Interviewer: The target is the Immunity protein 35 domain-containing protein from Kitasatospora sp. Root187.

Target sequence: MAYYADLSRYSYLTDDEDRVIEVVDIPDGCIYFVPGSPRLNVGWLGDSCRPGPVDAALVAALREIAAHQRVNVTRGYHHCEIGACPDLLSLENFYTGTEETRGDREIRVPGEHGVVFAAPALVAHYVEAHGYQPPAAFAAATKAFAAQGGHIGEPSWVPPDADRDY

Starting binder: MLKYKGYEIEVKIIEARGDDILELRFIRGKRSYPTYFILDDEFPPEEIKKKDEEELLKFLKKYFLRGV

Structure prediction before any mutation:
């Protein structure tokens, strides 16, 4: 279960040659590539965060993006380790599909100046359940990206040399 | 006891709802975090049970611990 400081450079998912990779699921297969620009981490929390007011619009935008983006889907899970979490994984809720507690994928949110933020899908849970306060630039970019529908379909930052596996 | 990224890992194979399920329980301090995987024909339970600790960790790293 990976922890990274907010706005640090993404280094989590790599290929067999230790290159940072990005894998985007699509209906008929996947697209994978080495990212053309660094990804900045947001929401890769450990066992705590400093709670603040919950921004319901941000939660809604994060969930909207996570419903349409399947980035770096893995068999392993990134669990919420913040204490008193109501959404502990059990065998029963594993079968019922409580997906926000699983942390098995990521989202990407483009920001200004060619920045792309990388967050676990679990980030919406951190904001709603634990009052996580993400960087203001990420929060603003997330709301704008969702409102414009930029999260739907193939991401605009997929390079022309990306591998496509159907 | 398997160790991975600051966790101890307990490994069990359980049966539920007609499935063979691999349970990996990640333990750190007083807390534990279970993870479940339905085993299909690619991962026969008997082959997993036969593995010694070194073989099991190598197998888990390859197939199940990516994303942890």
């Amino acid at each position: 279960m990976a922890y990274y400081a907010d706005l640090s450079r993404y280094s989590y998912l790599t290929d067999d040659e230790d290159r940072v990779i990005e894998v985007v699921d699509i209906p008929d297969g996947c697209i994978y590539f080495v990212p053309g620009s660094p990804r900045l981490n947001v929401g890769w929390l450990g066992d705590s965060c400093r709670p603040g007011p919950v921004d319901a619009a941000l939660v809604a935008a994060l969930r909207e993006i996570a419903a349409h983006q399947r980035v770096n889907v893995t068999r392993g899970y990134h669990h919420c380790e913040i204490g008193a979490c109501p959404d502990l994984l059990s065998l029963e809720n594993f079968y019922t599909g409580t997906e926000e507690t699983r942390g098995d994928r990521e989202i990407r949110v483009p920001g200004e100046h060619g920045v792309v933020f990388a967050a676990p899908a679990l980030v919406a849970h951190y904001v709603e359940a634990h009052g996580y306060q993400p960087p203001a630039a990420f929060a603003a970019a997330t709301k704008a990206f969702a409102a414009q529908g930029g999260h739907i379909g193939e991401p605009s930052w997929v390079p022309p040399d990306a591998d496509r596996d159907y | 006891m398997l160790k991975y990224k600051g966790y101890e890992i307990e490994v069990k194979i359980i049966e539920a709802r007609g499935d063979d399920i691999l349970e990996l329980r990640f333990i750190r301090g007083k807390r534990s975090y279970p993870t479940y995987f339905i085993l299909d024909d690619e991962f026969p339970p008997e082959e997993i049970k036969k593995k010694d600790e070194e073989e099991l960790l190598k197998f888990l790293k390859k197939y199940f611990l990516r994303g942890v």

Designer: All structures and binding effects here come from computation rather than experiment.

Interviewer: Is the candidate with R to A at binder position 28 predicted to be a stronger binder?

Designer: No, weaker. Binder R28 forms a salt bridge with target E81. Alanine has neither the charge nor the reach for that, and no reliable pose emerges. The starting design remains the parent.

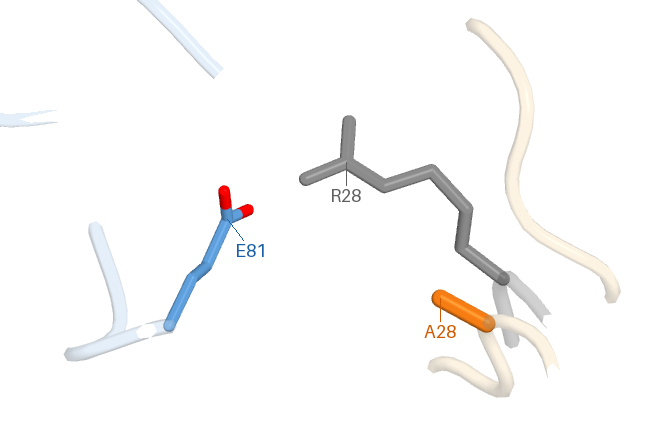
R to A at position 28 beside target E81, with the old side chain gray, the new one orange and target residues blue. These views use one predicted model apiece and draw its polar contacts as dashes; the description keeps to bonds found in a majority of the models.

Interviewer: If we introduce K to I at position 5 and G to R at 67, should we expect improvement?

Designer: No, expect a steep decline. Binder K5 only grazes target Y12, while G67 hydrogen-bonds to it through the backbone. The candidate cannot be placed with confidence, and neither mutation can be singled out.

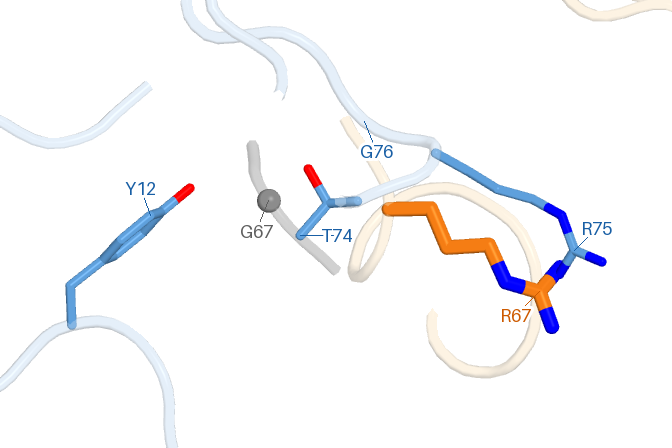
G to R at position 67, overlaid on the parent's pose, with target Y12, T74, R75 and G76.

Interviewer: Are R to Q at position 17, I to T at 21, P to I at 34 and F to H at 64 predicted to strengthen binding?

Designer: No, it appears far weaker. In the parent, R17 and I21 rest against target Y95, P34's backbone bonds to target H79, and F64 lies against target R75. Several contacts are at stake together, and the resulting pose is uncertain.

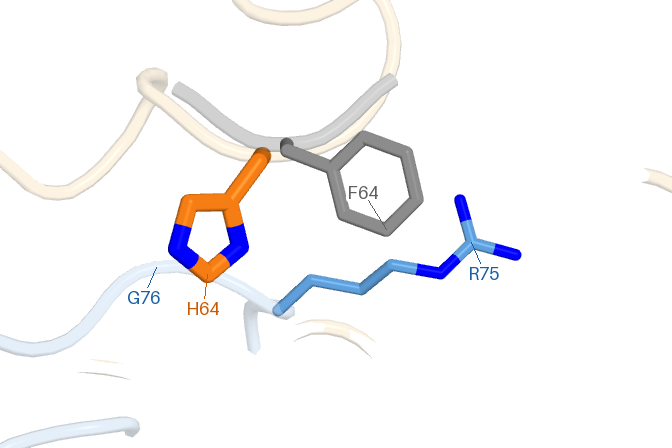
F to H at position 64, overlaid on the parent's pose, with target R75 and G76.

Interviewer: Verdict on A to Y at position 16 with Y to W at 33?

Designer: Predicted beneficial, so this becomes the parent. Binder 16 trades a backbone hydrogen bond to target Y95 for packing against L91 and Y95. Binder W33 keeps the old contacts with target H79 and E81 and adds a hydrogen bond to the C80 backbone. Binder R17 also gains a salt bridge with target E92. Both larger side chains plausibly cover more surface, but their shares are unknown.

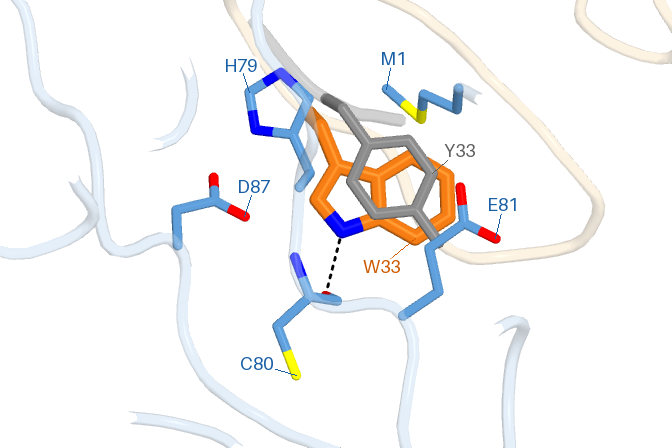
Y to W at position 33 with target M1, H79, C80, E81 and D87.

Interviewer: Do F to Y at position 59 and G to Y at 67 give a stronger binder?

Designer: No, predicted binding is about the same, so the parent stays. Binder 59 has no lasting target contact either way. Binder Y67 adds packing against target L13 and R75, but binder Y63 and V68 lose backbone hydrogen bonds, perhaps offsetting that.

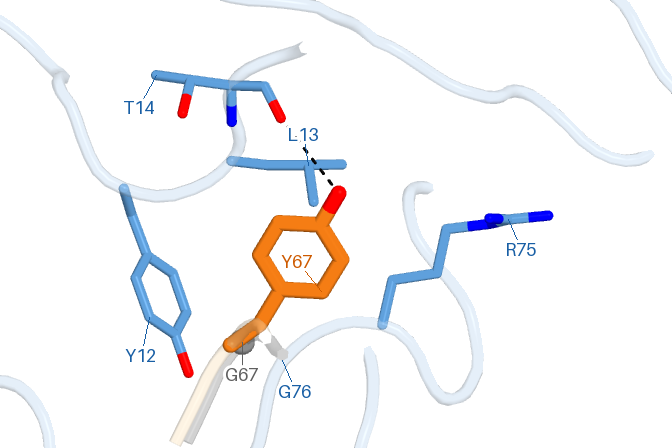
G to Y at position 67 with target Y12, L13, T14, R75 and G76.

Interviewer: Should we expect improvement from F to Y at position 59 alone?

Designer: Yes, improvement is expected, and it carries forward. This helix residue still makes no stable contact with the target, so the contacts don't explain the gain.

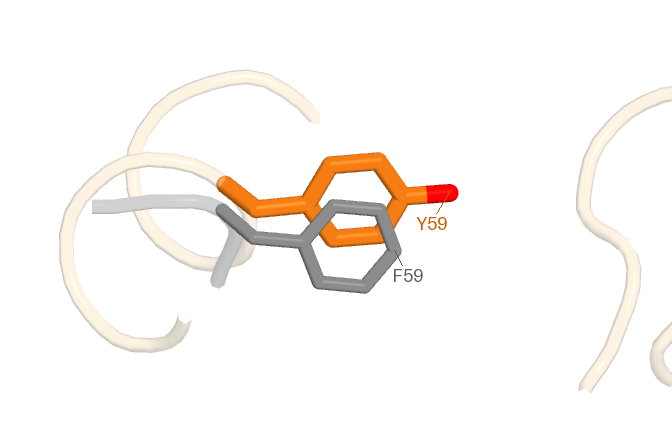
F to Y at position 59, with no target residue close enough to draw.

Interviewer: Is S to G at position 32 with G to Y at 67 predicted to bind more strongly?

Designer: No, it appears to bind more weakly. Binder 32 brushes target D87 before and after. Binder Y67 settles against target L13 and T74, and binder R31 gains a salt bridge with D87. However, binder R66 loses its bond to the target T14 backbone and V68 leaves target G76, which may outweigh those gains.

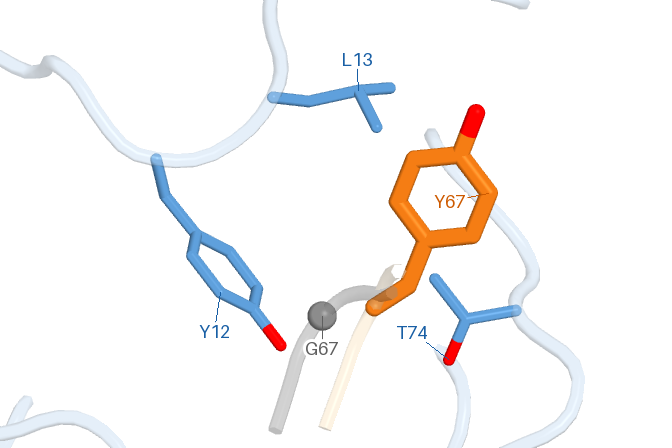
G to Y at position 67 with target Y12, L13 and T74.

Interviewer: Verdict on Y to F at position 7, R to K at 28, E to Y at 42 and F to R at 64?

Designer: Strongly detrimental in the prediction, with no dependable pose. Binder 7 loses the hydroxyl available for bonding to target M1 and E81, and binder 28 offers E81 a shorter partner. Binder 42 only skims target R75, but arginine at 64 would put a like charge near it. Any of these could contribute.

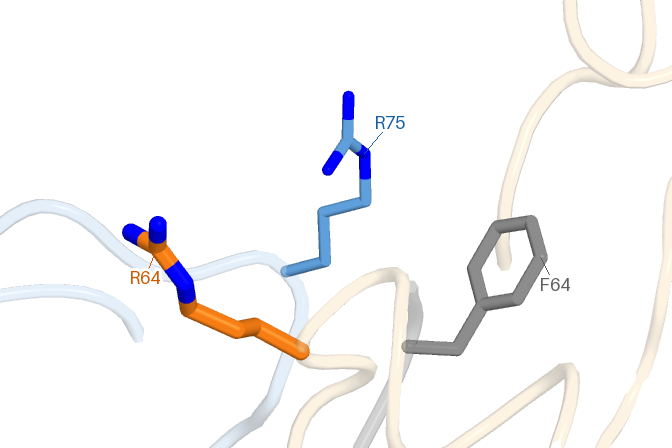
F to R at position 64, overlaid on the parent's pose, with target R75.

Interviewer: Is the candidate with T to Q at position 35 a stronger binder?

Designer: No, it is predicted to be much weaker. Binder T35, on the third strand, lightly touches target R75, Y77 and L89. The candidate has no trustworthy pose; perhaps the longer glutamine lacks room.

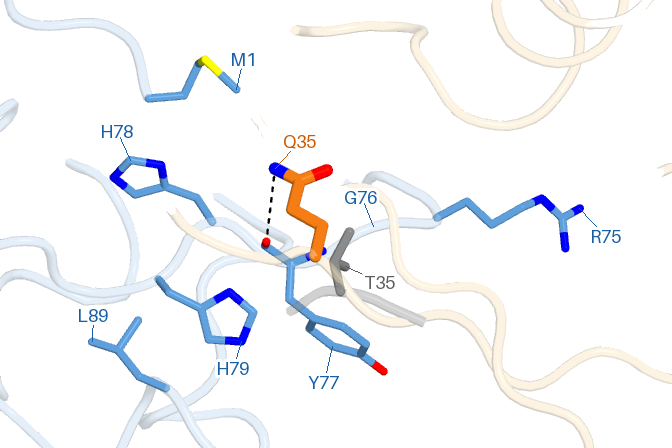
T to Q at position 35 with target M1, R75 through H79, and L89.

Interviewer: If we introduce W to K at position 33, should the binder improve?

Designer: No, expect a large decline. Binder W33 lies against target H79 and E81 and bonds to the C80 backbone. Lysine could in principle pair with E81, yet its candidate finds no convincing pose. Since tyrosine also packs here, a flat ring probably matters more than charge.

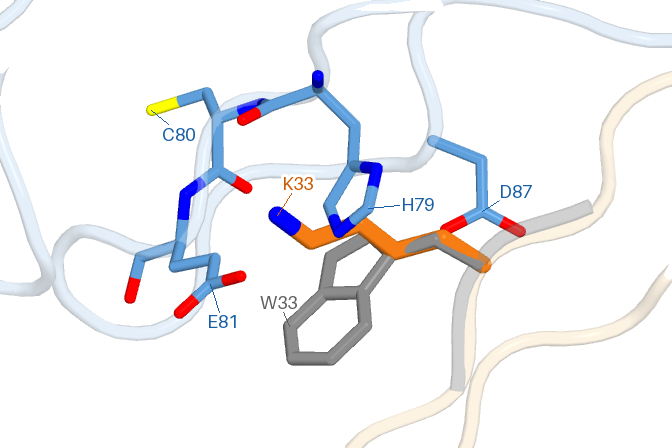
W to K at position 33, overlaid on the parent's pose, with target H79, C80, E81 and D87.

Interviewer: Are F to L at position 26, S to G at 32, K to E at 49 and G to Y at 67 predicted to strengthen binding?

Designer: Yes, binding appears stronger, and all four enter the parent. Binder L26 keeps contact with target H79, G32 still grazes target D87, and E49 has no persistent contact. Binder Y67 now nestles against target M1, T74, G76, Y77 and H78, with backbone hydrogen bonds to Y12 and H78. Binder Y7 gains a bond to H79, and R31 a salt bridge with D87. The mutations at 32 and 67 fare worse by themselves, so those at 26 or 49 seem to matter, perhaps by letting Y67 sit differently.

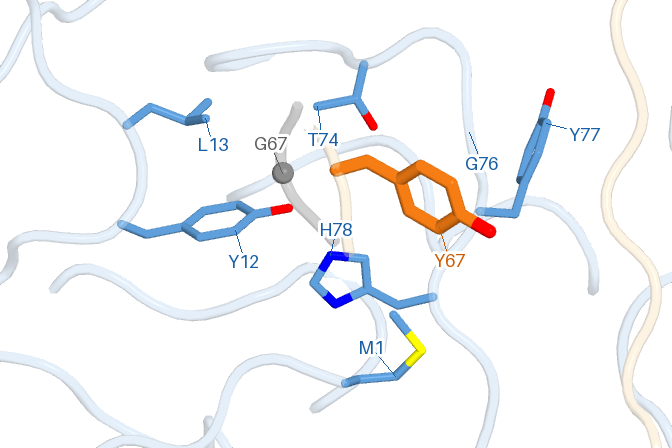
G to Y at position 67 with target M1, Y12, L13, T74, G76, Y77 and H78.

Interviewer: Verdict on R to E at position 31?

Designer: Predicted to be very detrimental. Binder R31 bonds to the target C85 backbone and pairs with D87. Glutamate keeps neither contact, plausibly because D87 repels it, and the pose shifts.

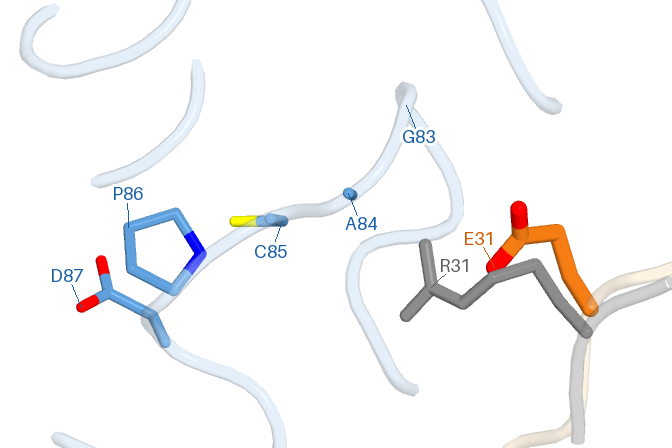
R to E at position 31 with target G83 through D87.

Interviewer: Do R to W at position 31 and Y to F at 67 make a stronger binder?

Designer: No, a far weaker one by prediction. Binder W31 gives up arginine's polar contacts and merely brushes target G83. Binder F67 loses target M1 and H78. Either loss could be responsible.

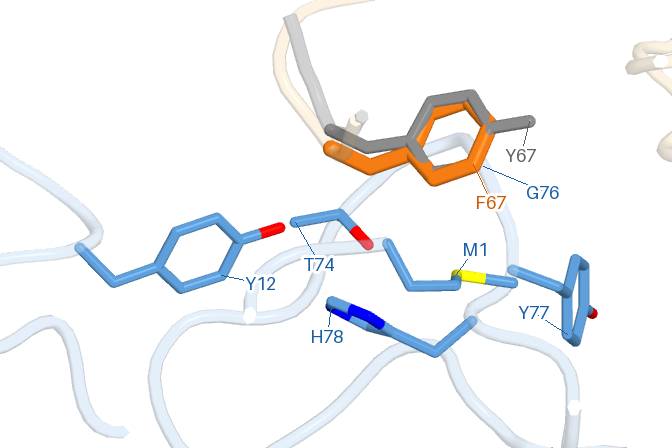
Y to F at position 67 with target M1, Y12, T74, G76, Y77 and H78.

Interviewer: Should we expect improvement from Y to L at position 67?

Designer: No, expect a sharp decline. Leucine retains much of the packing but loses target M1 and the backbone bond to H78. Binder Y7 also loses its bond to target H79. Tyrosine's longer reach may help seat the neighboring contacts.

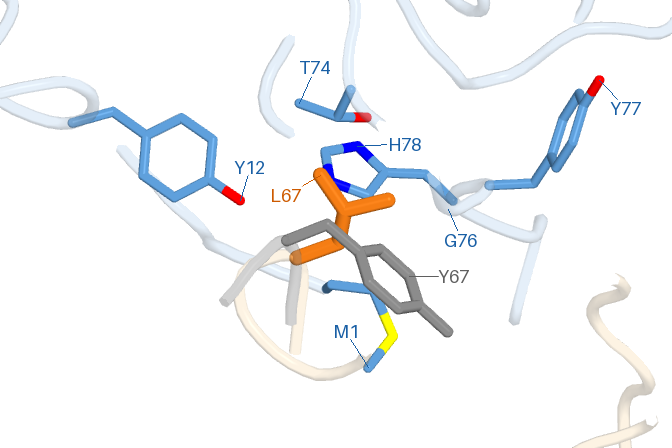
Y to L at position 67 with target M1, Y12, T74, G76, Y77 and H78.

Interviewer: Is F to R at position 43 with R to V at 66 predicted to bind more strongly?

Designer: No, it appears far weaker. At binder 43, a ring against target R75 becomes a positive charge beside it, which likely repels. Binder 66 loses its hydrogen bond to the target T14 backbone. The two effects can't be separated.

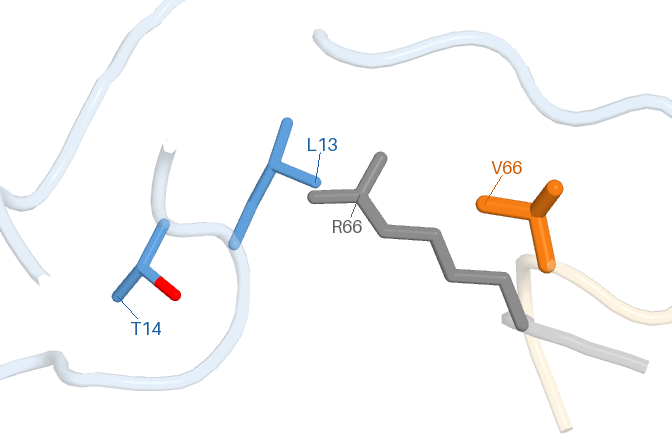
R to V at position 66 with target L13 and T14.

Interviewer: Verdict on I to L at position 38?

Designer: Predicted beneficial, and it is kept. Binder I38 leans on target F94, whereas L38 makes a backbone hydrogen bond to target R75, and binder I21 now contacts F94. Moving the side chain's branch point may let the strand settle better.

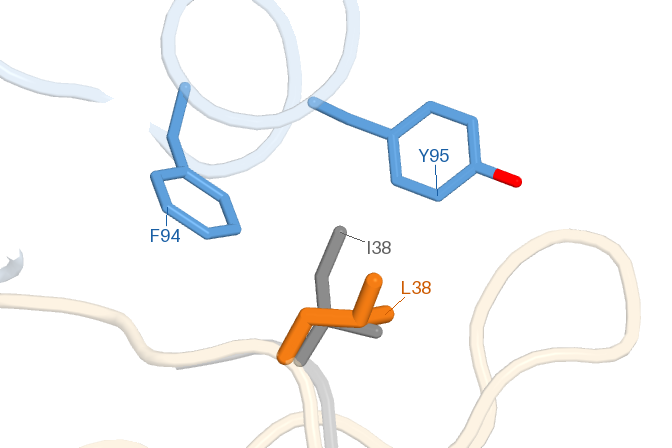
I to L at position 38 with target F94 and Y95.

Interviewer: Which design is best overall?

Designer: That candidate, predicted to bind far better than the start, with a confidently modelled interface. It carries Y16, L26, G32, W33, L38, E49, Y59 and Y67.

Final binder: MLKYKGYEIEVKIIEYRGDDILELRLIRGKRGWPTYFLLDDEFPPEEIEKKDEEELLKYLKKYFLRYV

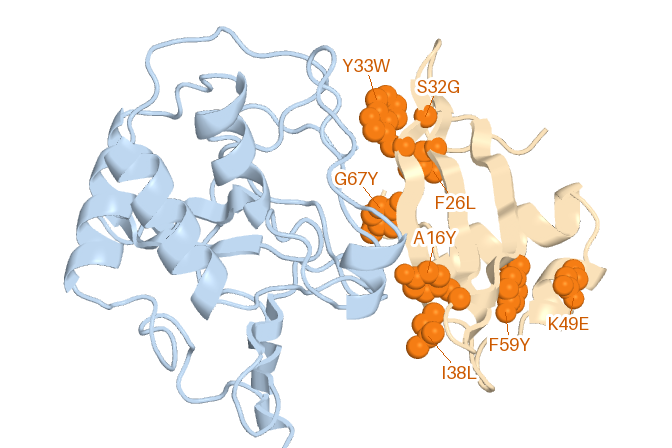
The final complex, with the target pale blue, the binder pale orange and side chains differing from the start as orange spheres.

Interviewer: What does this target want from a binder?

Designer: The predictions favor aromatic and aliphatic cover for target L91, F94 and Y95, supplied by binder Y16, I21 and Y36, with R17 pairing with target E92. Around target H79 and E81, they favor binder Y7, R28 and a broad ring at 33. Binder R31 suits target C85 and D87, though its salt bridge is absent from the final model.

Target R75 is met by binder F37, F43 and F64 and the backbone of L38. Tyrosine at binder 67 suits target M1 and the T74 to H78 loop, but the benefit depends on the surrounding sequence.

The predictions argue against removing the arginines at binder 28 or 31, lysine at 33, glutamine at 35 and leucine at 67. More tentatively, they disfavor positive charge beside target R75.